# Reshaping a minibinder for a WYL domain-containing protein

A phenylalanine sat on a helix near the start of the target, a WYL domain-containing protein from Labilithrix luteola, with its ring within reach of an 82-residue minibinder. All structures and outcomes described here were computed, with no laboratory measurement behind them.

Target sequence: MVELARIRAAFVARFDYKDAMHADHQLFLDAIAQKRRLSVRFFSRKVNRELVLTCAPLDFGPLRGSSDGLDRYQFWNLEGKRKPLNVPVLEADIVKMTLLEETFDPAAIITWTFKPNAWHVKRDWAEFS

Starting binder sequence: MSLRRYIERFIEALRRNLIDEAREYLSVFPPEEADEIIALYRRVRASGRVSPEELDRRLYRAYYYLVMDPSFTFEQFKELIQ

Structure prediction before any mutation:
């Protein structure tokens, strides 16, 4: 048995991981800029199947507190009652993003103490930019 | 080279039945395990149970996890593409 971790480390050093953007990446950026909702089909590692979620786009970039440095799309679940509201998804797990006609209000979503320059993706969300 | 480009080349090699090239992309596995993955891919493709597009997505995801998740195993790789 070859030691996968050692071989993987040498192998992984070859790659620029910041180039993991989804084919619908621009659509995601447009949704942030226009404050429009998304319908997102993605593979959920938690339930090990594809889910469809109506959401607001929040950001794209590394998660605070994650040690892997991987960029994730962060969605705000607009359907959930008891589900996690922030839904981070790796590019590889997204099947499709679809831009919806409906909008969202950032003030209705961002109920925590918001710090300036918190986002990787620039936006004009007034006090929540 | 970007990871996305690298994985896309692997999938293309498999689609074109360029087996020696495909094995090179699986160099993180011993040769017998790499051959097992290729055989599994071919069986799933031949089964008709999944579309070619869906199989490509499964392969992309499996390879992405292989690179990006230090705990990801050979058995988990196979599970994702079945």
């Amino acid at each position: 048995m070859v030691e996968l971790a050692r071989i993987r480390a040498a192998f992984v050093a070859r790659f620029d991981y910041k180039d993991a953007m989804h084919a619908d990446h621009q659509l995601f950026l447009d949704a942030i800029a226009q404050k429009r909702r998304l319908s997102v089909r993605f593979f959920s590692r938690k339930v090990n199947r594809e889910l469809v979620l109506t959401c607001a786009p929040l950001d794209f970039g590394p998660l605070r507190g994650s040690s892997d440095g991987l960029d994730r799309y962060q969605f705000w679940n607009l359907e959930g009652k008891r589900k996690p509201l922030n839904v981070p998804v790796l590019e590889a797990d997204i099947v499709k993003m679809t831009l919806l006609e409906e909008t969202f209000d950032p003030a209705a979503i961002i109920t925590w103490t918001f710090k300036p320059n918190a986002w990787h993706v620039k936006r004009d969300w007034a006090e929540f930019s | 080279m970007s990871l996305r480009r690298y994985i896309e080349r692997f999938i293309e090699a498999l689609r074109r039945n360029l087996i020696d090239e495909a094995r090179e992309y699986l160099s993180v596995f011993p040769p017998e395990e790499a051959d097992e993955i290729i055989a599994l891919y071919r069986r799933v493709r031949a089964s008709g149970r999944v579309s070619p597009e869906e199989l490509d997505r499964r392969l992309y995801r499996a390879y992405y996890y292989l690179v990006m998740d230090p705990s990801f195993t050979f058995e988990q790789f196979k599970e994702l593409i079945q």

That phenylalanine was F11. Near it on the target lay L4, I7, R8, F15 and Y17, while another part of the site included F43, R45, E91, A92 and D93. The starting binder met this surface mainly through its first and fourth helices and nearby loops. Each trial made one or more swaps in the working design, meaning the best design up to that point, and was judged against it.

## Trial 1: M68V

M68V, at the end of the binder's fourth helix, was expected to help. Methionine had rested against the target's Y17 and L70, and valine kept both partners. The contacts alone did not explain the gain, though a compact, less flexible side chain may have suited this hydrophobic spot. V68 entered the working design.

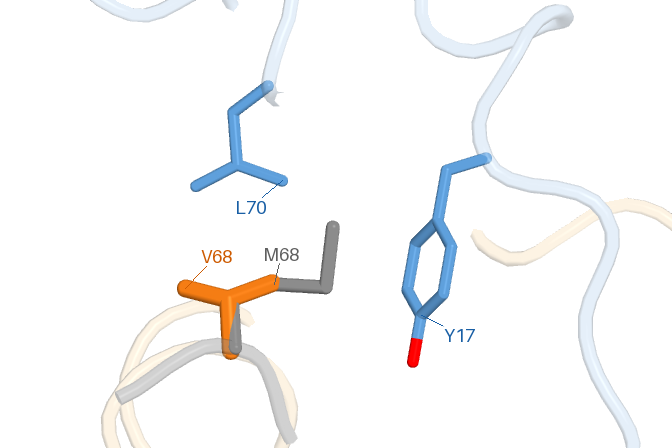
The M68V swap beside the target's Y17 and L70, with the old side chain gray, the new one orange and target residues blue. The close-ups each come from a single predicted structure, whose polar contacts are dashed; the description keeps to bonds found in a majority of the models.

## Trial 2: L3F and Y65L

Together, L3F and Y65L were expected to hurt badly. The binder's L3 had nestled against the target's F15 and Y17, while Y65 had lain along R45 and D93 and hydrogen-bonded to D93. The variant could not be placed reliably. Leucine has no hydroxyl for that bond, and phenylalanine may have crowded position 3, but either swap could have been responsible. Neither was kept.

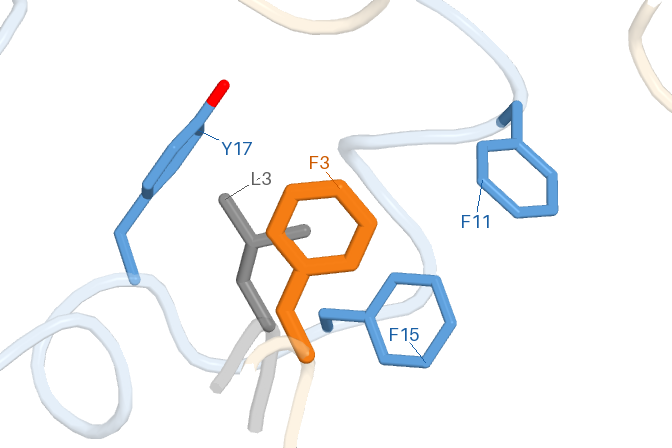
L3F with the target's F11, F15 and Y17.

## Trial 3: V68K and L80A

V68K with L80A was expected to do serious harm, and the pair was dropped. No dependable binding arrangement emerged. Lysine brought a charge to the position facing the target's Y17 and L70, and alanine shortened a fifth-helix side chain that had touched the target's F43. Both plausibly weakened hydrophobic contact.

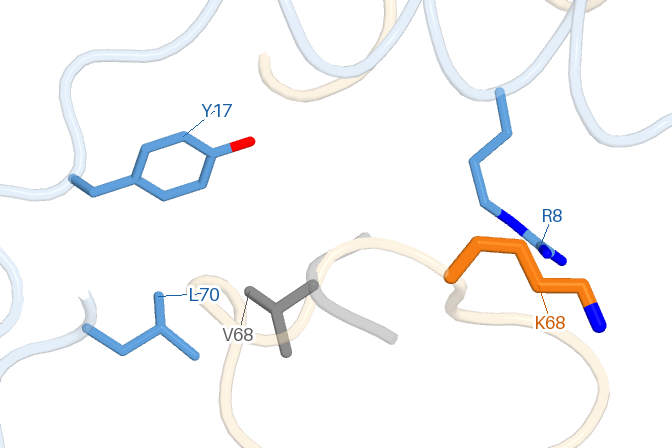
V68K laid onto the earlier design's pose, with the target's R8, Y17 and L70.

## Trial 4: Y6H and Y64I

The swaps Y6H and Y64I were expected to hurt severely. The binder's Y6 had spread across the target's F11, R14 and F15, with a hydrogen bond to R14, and Y64 had covered A92. The variant's position was uncertain, perhaps because smaller side chains could not replace the broad tyrosine rings. Both tyrosines stayed.

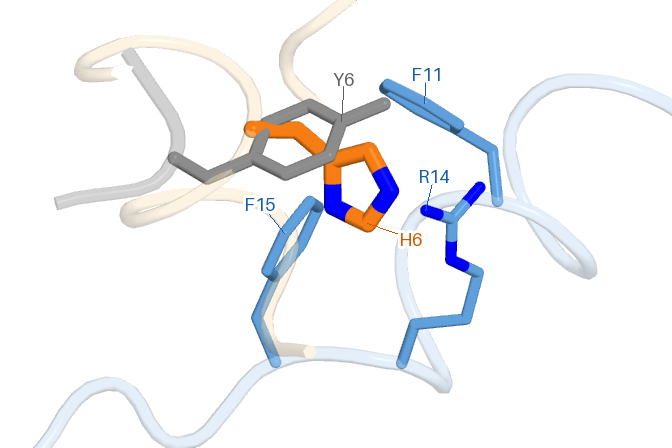
Y6H laid onto the earlier design's pose, near the target's F11, R14 and F15.

## Trial 5: Y60H and R61A

For Y60H and R61A, both on the fourth helix, the expected harm was large. The binder's Y60 had lain against the target's E91 and A92 and hydrogen-bonded to E91. R61 had touched F43 and formed a salt bridge, a pairing of opposite charges, with D93. Histidine has less reach and alanine no charge, which may explain why no convincing complex was predicted. The swaps were discarded.

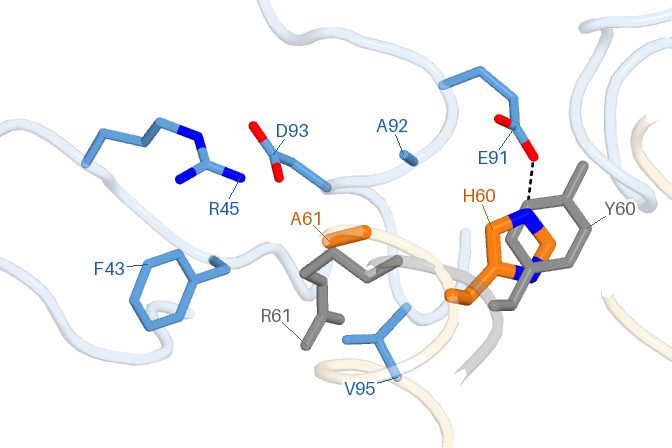
R61A and Y60H among the target's F43, R45, E91, A92, D93 and V95.

## Trial 6: L3G and Y60R

L3G combined with Y60R was expected to hurt a great deal. The variant had no trustworthy placement and was set aside. Glycine removed the side chain that met the target's F15 and Y17, and it also tends to loosen helices. Arginine might in principle have paired with the target's E91, but its own effect could not be separated out.

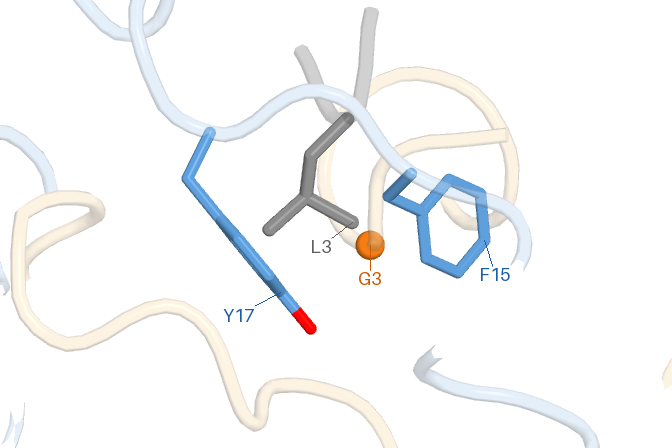
L3G laid onto the earlier design's pose, with the target's F15 and Y17.

## Trial 7: L66F

L66F, on the fourth helix, was expected to make little difference. The backbone hydrogen bond with the target's R8 persisted, and the new ring leaned on R8 as well. Elsewhere, the binder's L3 gained a backbone hydrogen bond with the target's D16, while R61 lost its salt bridge to D93. Such gains and losses may have cancelled, and leucine remained.

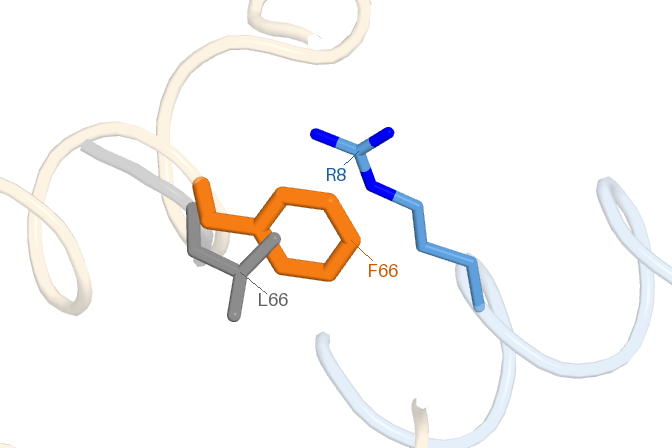
L66F next to the target's R8.

## Trial 8: R4H, Y6Q and L66E

R4H, Y6Q and L66E were jointly expected to hurt heavily. The binder's R4 had formed a salt bridge with the target's E91 and a hydrogen bond to the M21 backbone, both hard for a short, mostly neutral histidine to reproduce. Glutamine removed the ring facing F11 and F15, and glutamate put a charge near R8 but also near hydrophobic residues. With the complex left uncertain, none was singled out or kept.

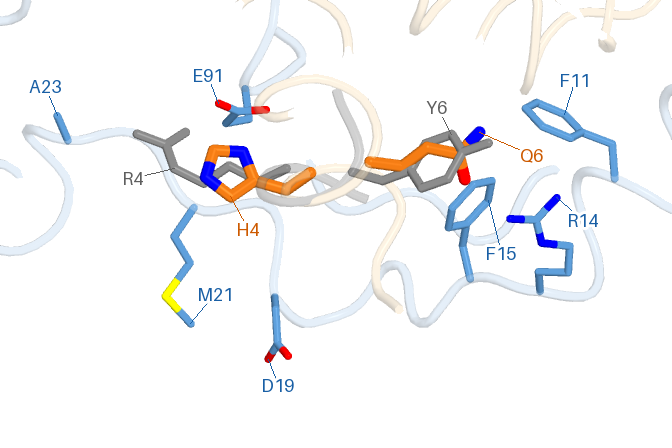
Y6Q and R4H laid onto the earlier design's pose, with the target's F11, R14, F15, D19, M21, A23 and E91.

## Trial 9: R4Y

On its own, R4Y was expected to hurt. The binder's arginine had reached the target's E91 and the backbone of M21, whereas tyrosine made no lasting contact. This suggested that the position benefited from a long, positive side chain able to meet the glutamate. R4 was retained.

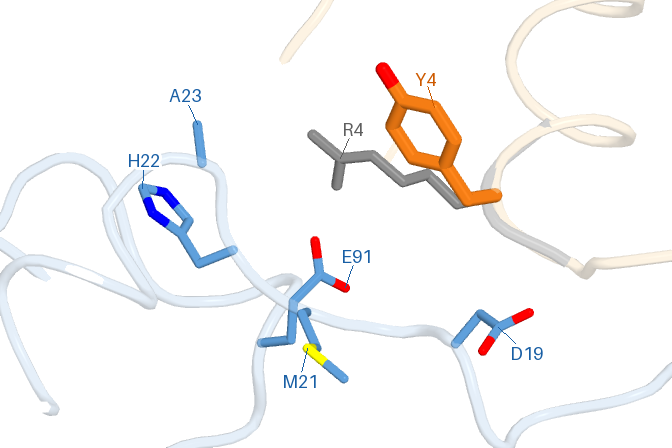
R4Y near the target's D19, M21, H22, A23 and E91.

## Trial 10: Y63R, D69E and F72K

Y63R, D69E and F72K were expected to be very damaging as a set. The binder's Y63 had touched the target's F11, D69 had paired with R45, and the backbone of F72 had hydrogen-bonded to R8. The variant found no reliable placement and was dropped. Two new positive charges near an arginine-bearing surface may have been unwelcome, and even the longer acid could have shifted a salt bridge.

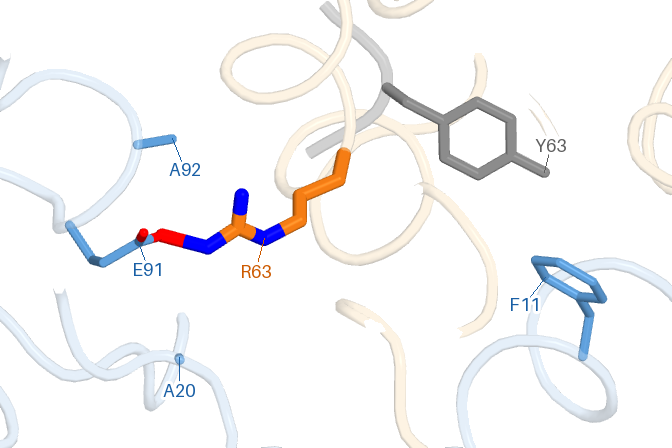
Y63R with the target's F11, A20, E91 and A92.

## Trial 11: Y63F, L66F and F72Y

Y63F, L66F and F72Y were expected to help, and all joined the working design. The binder's F63 still met the target's F11, now without a hydroxyl. Positions 66 and 72 kept their backbone bonds to R8, while F66 added side-chain contact with R8 and Y72 with R45. The binder's V28 also reached F11, as V67 lost it. Since L66F alone had been neutral, the gain probably involved the other swaps or the combination.

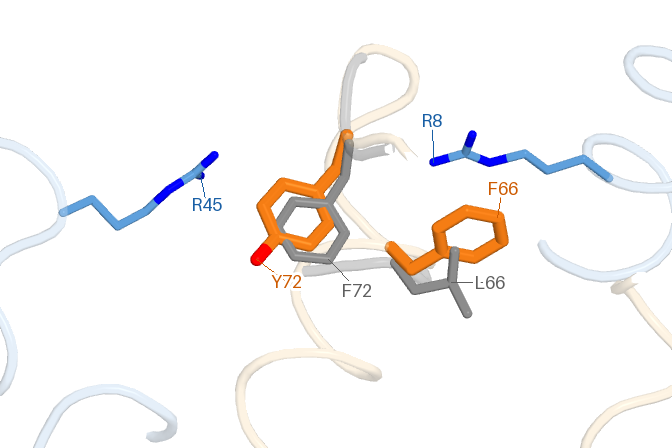
F72Y and L66F beside the target's R8 and R45.

## Trial 12: E8R and A46S

E8R and A46S were expected neither to help nor to hurt. These positions, on the binder's first and third helices, had no persistent contact with the target before or after. That probably explained why even a charge reversal passed unnoticed. The working design was unchanged.

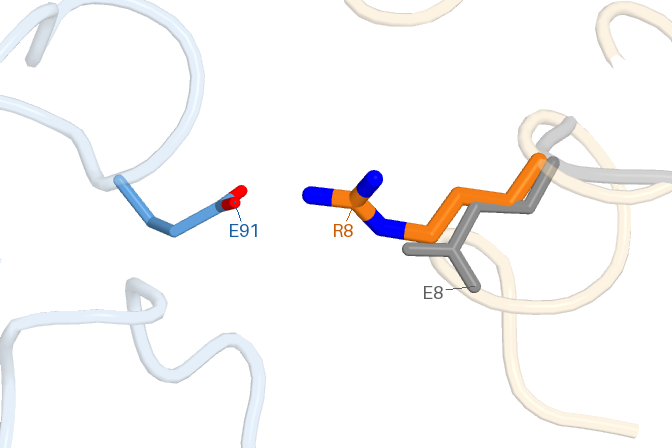
E8R and the target's E91.

## Trial 13: Y60K, Y64L and F66I

The fourth-helix swaps Y60K, Y64L and F66I were expected to hurt substantially. K60 replaced a hydrogen bond to the target's E91 with a salt bridge, L64 touched L90 instead of A92, and I66 met both R8 and F11. However, the binder's M1 lost hold of R14 and F15, and R61 lost its bond to the A92 backbone. The new contacts apparently could not make up for those losses and the removal of three rings, so the set was rejected.

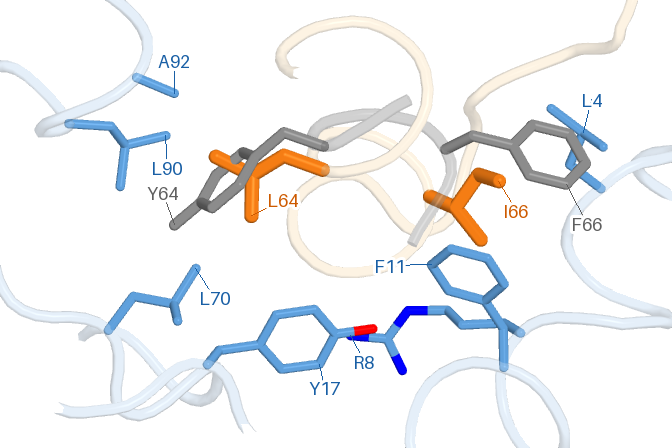
Y64L and F66I with the target's L4, R8, F11, Y17, L70, L90 and A92.

## Trial 14: S27E and F66L

Pairing S27E with F66L was expected to help. The loop residue 27 only grazed the target, at F11 before and R14 after. The restored leucine lost the backbone bond to R8 but settled against L4, I7 and R8. The binder's L3 and F29 also gained F11, and F29 reached I7, although R4 lost its bond to M21. Broader hydrophobic contact was a plausible cause, with neither swap isolated. Both were carried forward.

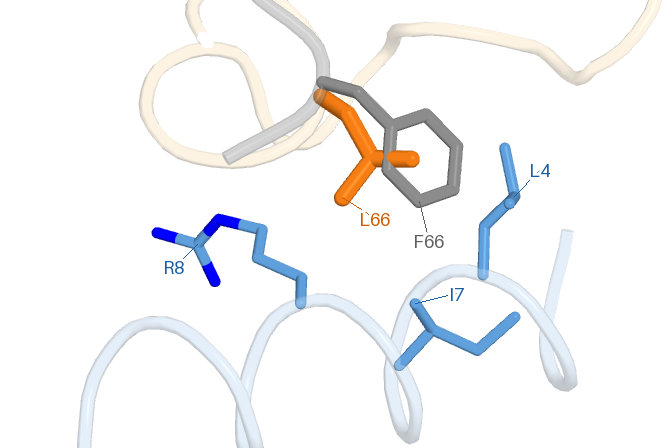
F66L against the target's L4, I7 and R8.

## Trial 15: L3V, L66D and T73M

L3V, L66D and T73M were expected to hurt sharply and were not adopted. No credible complex was predicted. Valine shortened the side chain lying among the target's F11, F15 and Y17, and aspartate placed a charge against L4 and I7. The binder's T73 had merely brushed M1 and L4 of the target, making the other two swaps likelier causes.

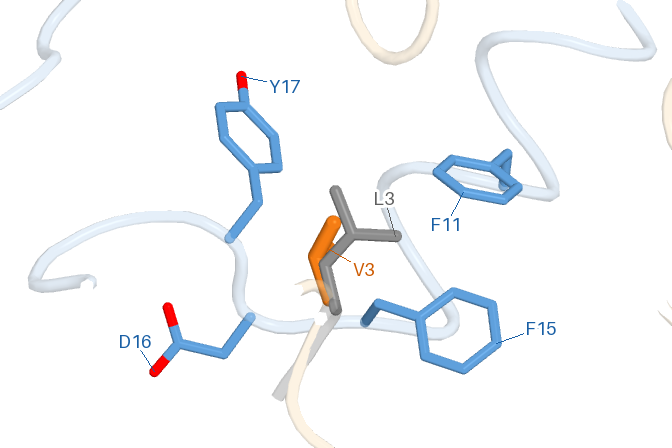
L3V with the target's F11, F15, D16 and Y17.

## Trial 16: E12R, V68K and Y72F

Considerable harm was expected from E12R, V68K and Y72F, so none was kept. Position 12 stayed clear of the target, K68 still touched Y17 and L70, and F72 lay against R45, which tyrosine had only skimmed. Despite some new contacts elsewhere, the binder's L3 lost F11 and D16, and its M1 lost F15. A charge at hydrophobic position 68 was again a suspect, though it was never tested alone.

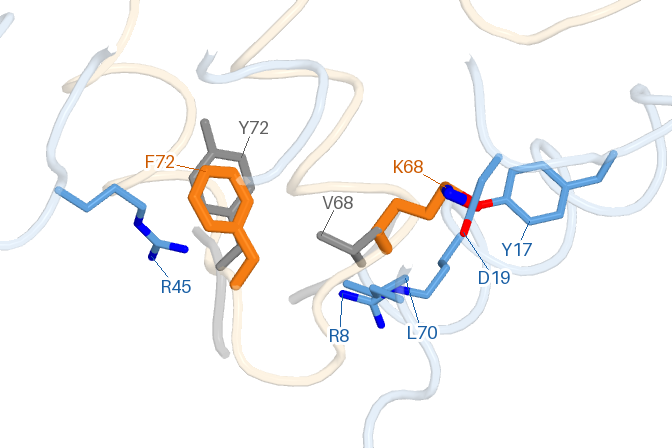
V68K and Y72F near the target's R8, Y17, D19, R45 and L70.

## Trial 17: R4L and F29R

R4L with F29R was expected to hurt greatly. Leucine gave up the salt bridge to the target's E91 and hardly reached M21. The binder's F29 had covered I7 and F11 from a loop, whereas arginine made only glancing contact with the target's R6. Each swap seemed to remove a well-matched partner, one charged and one hydrophobic, and both were discarded.

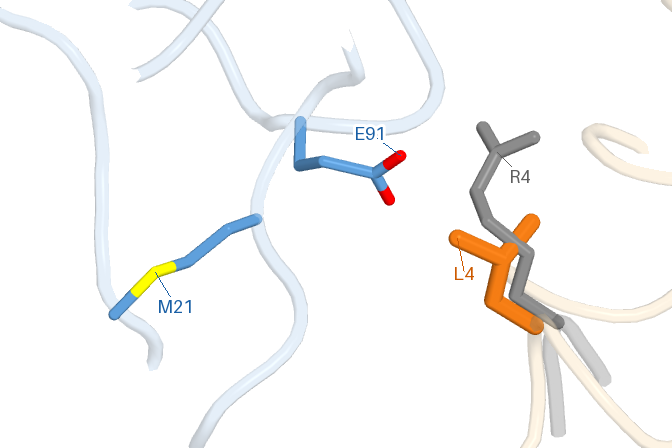
R4L beside the target's M21 and E91.

## Trial 18: F63Y

F63Y was expected to hurt by a wide margin, and phenylalanine stayed. Either ring touched the target's F11. With tyrosine, the binder gained hydrogen bonds to R8 and M21, but its L3 lost F11 and D16, and its M1 lost F15. The hydroxyl may have fitted poorly and shifted the binder's first helix. This single swap also supported a role for Y63F in trial 11, although the surrounding sequence now differed.

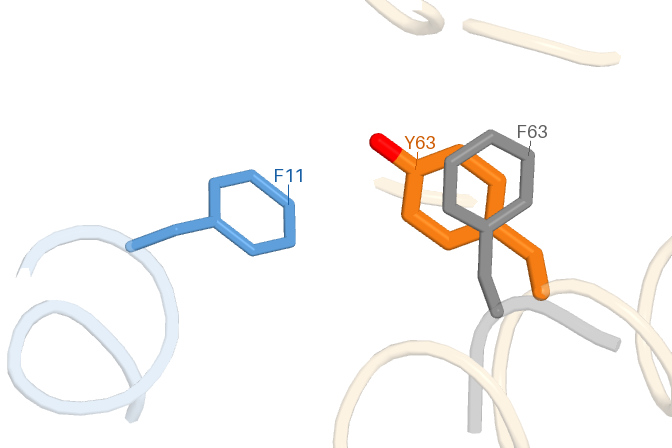
F63Y next to the target's F11.

## The resulting design

The best design overall came from trial 14. It differed from the start by S27E, Y63F, M68V and F72Y, with position 66 back at leucine. Its interface was predicted with confidence, and it was expected to be far better than the starting design.

Final binder sequence: MSLRRYIERFIEALRRNLIDEAREYLEVFPPEEADEIIALYRRVRASGRVSPEELDRRLYRAFYYLVVDPSYTFEQFKELIQ

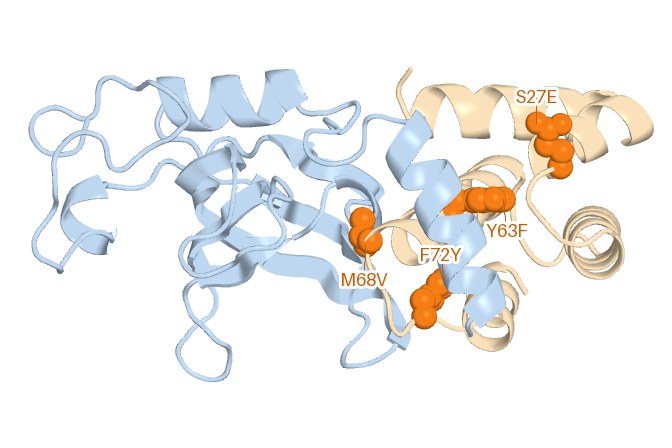
The whole final complex, with the target pale blue, the binder pale orange and the side chains that differ from the start as orange spheres.

## What this target wanted from a binder

The predictions favored a hydrophobic cluster around the target's F11, supplied by the binder's L3, Y6, V28, F29, F63 and V67, with L3 and Y6 extending to F15. Phenylalanine was preferred to tyrosine at 63, and valine to methionine at 68, facing Y17 and L70. Position 66 accepted leucine or phenylalanine, with leucine reaching L4, I7 and R8 in the best design.

On the polar side, they favored arginine at binder position 4 for the target's E91. The best design also kept Y60 bonded to E91, R61 and Y65 to D93, and D69 to R45, with Y64 covering Y17, L90 and A92. Those residues were changed only in combinations, so their individual importance remained uncertain.

The predictions argued against losing the positive charge at 4 or adding a hydroxyl at 63. More tentatively, they disfavored charges at 29, 63, 66 and 68, resizing L3, and replacing the tyrosines at 6, 60, 64 and 65.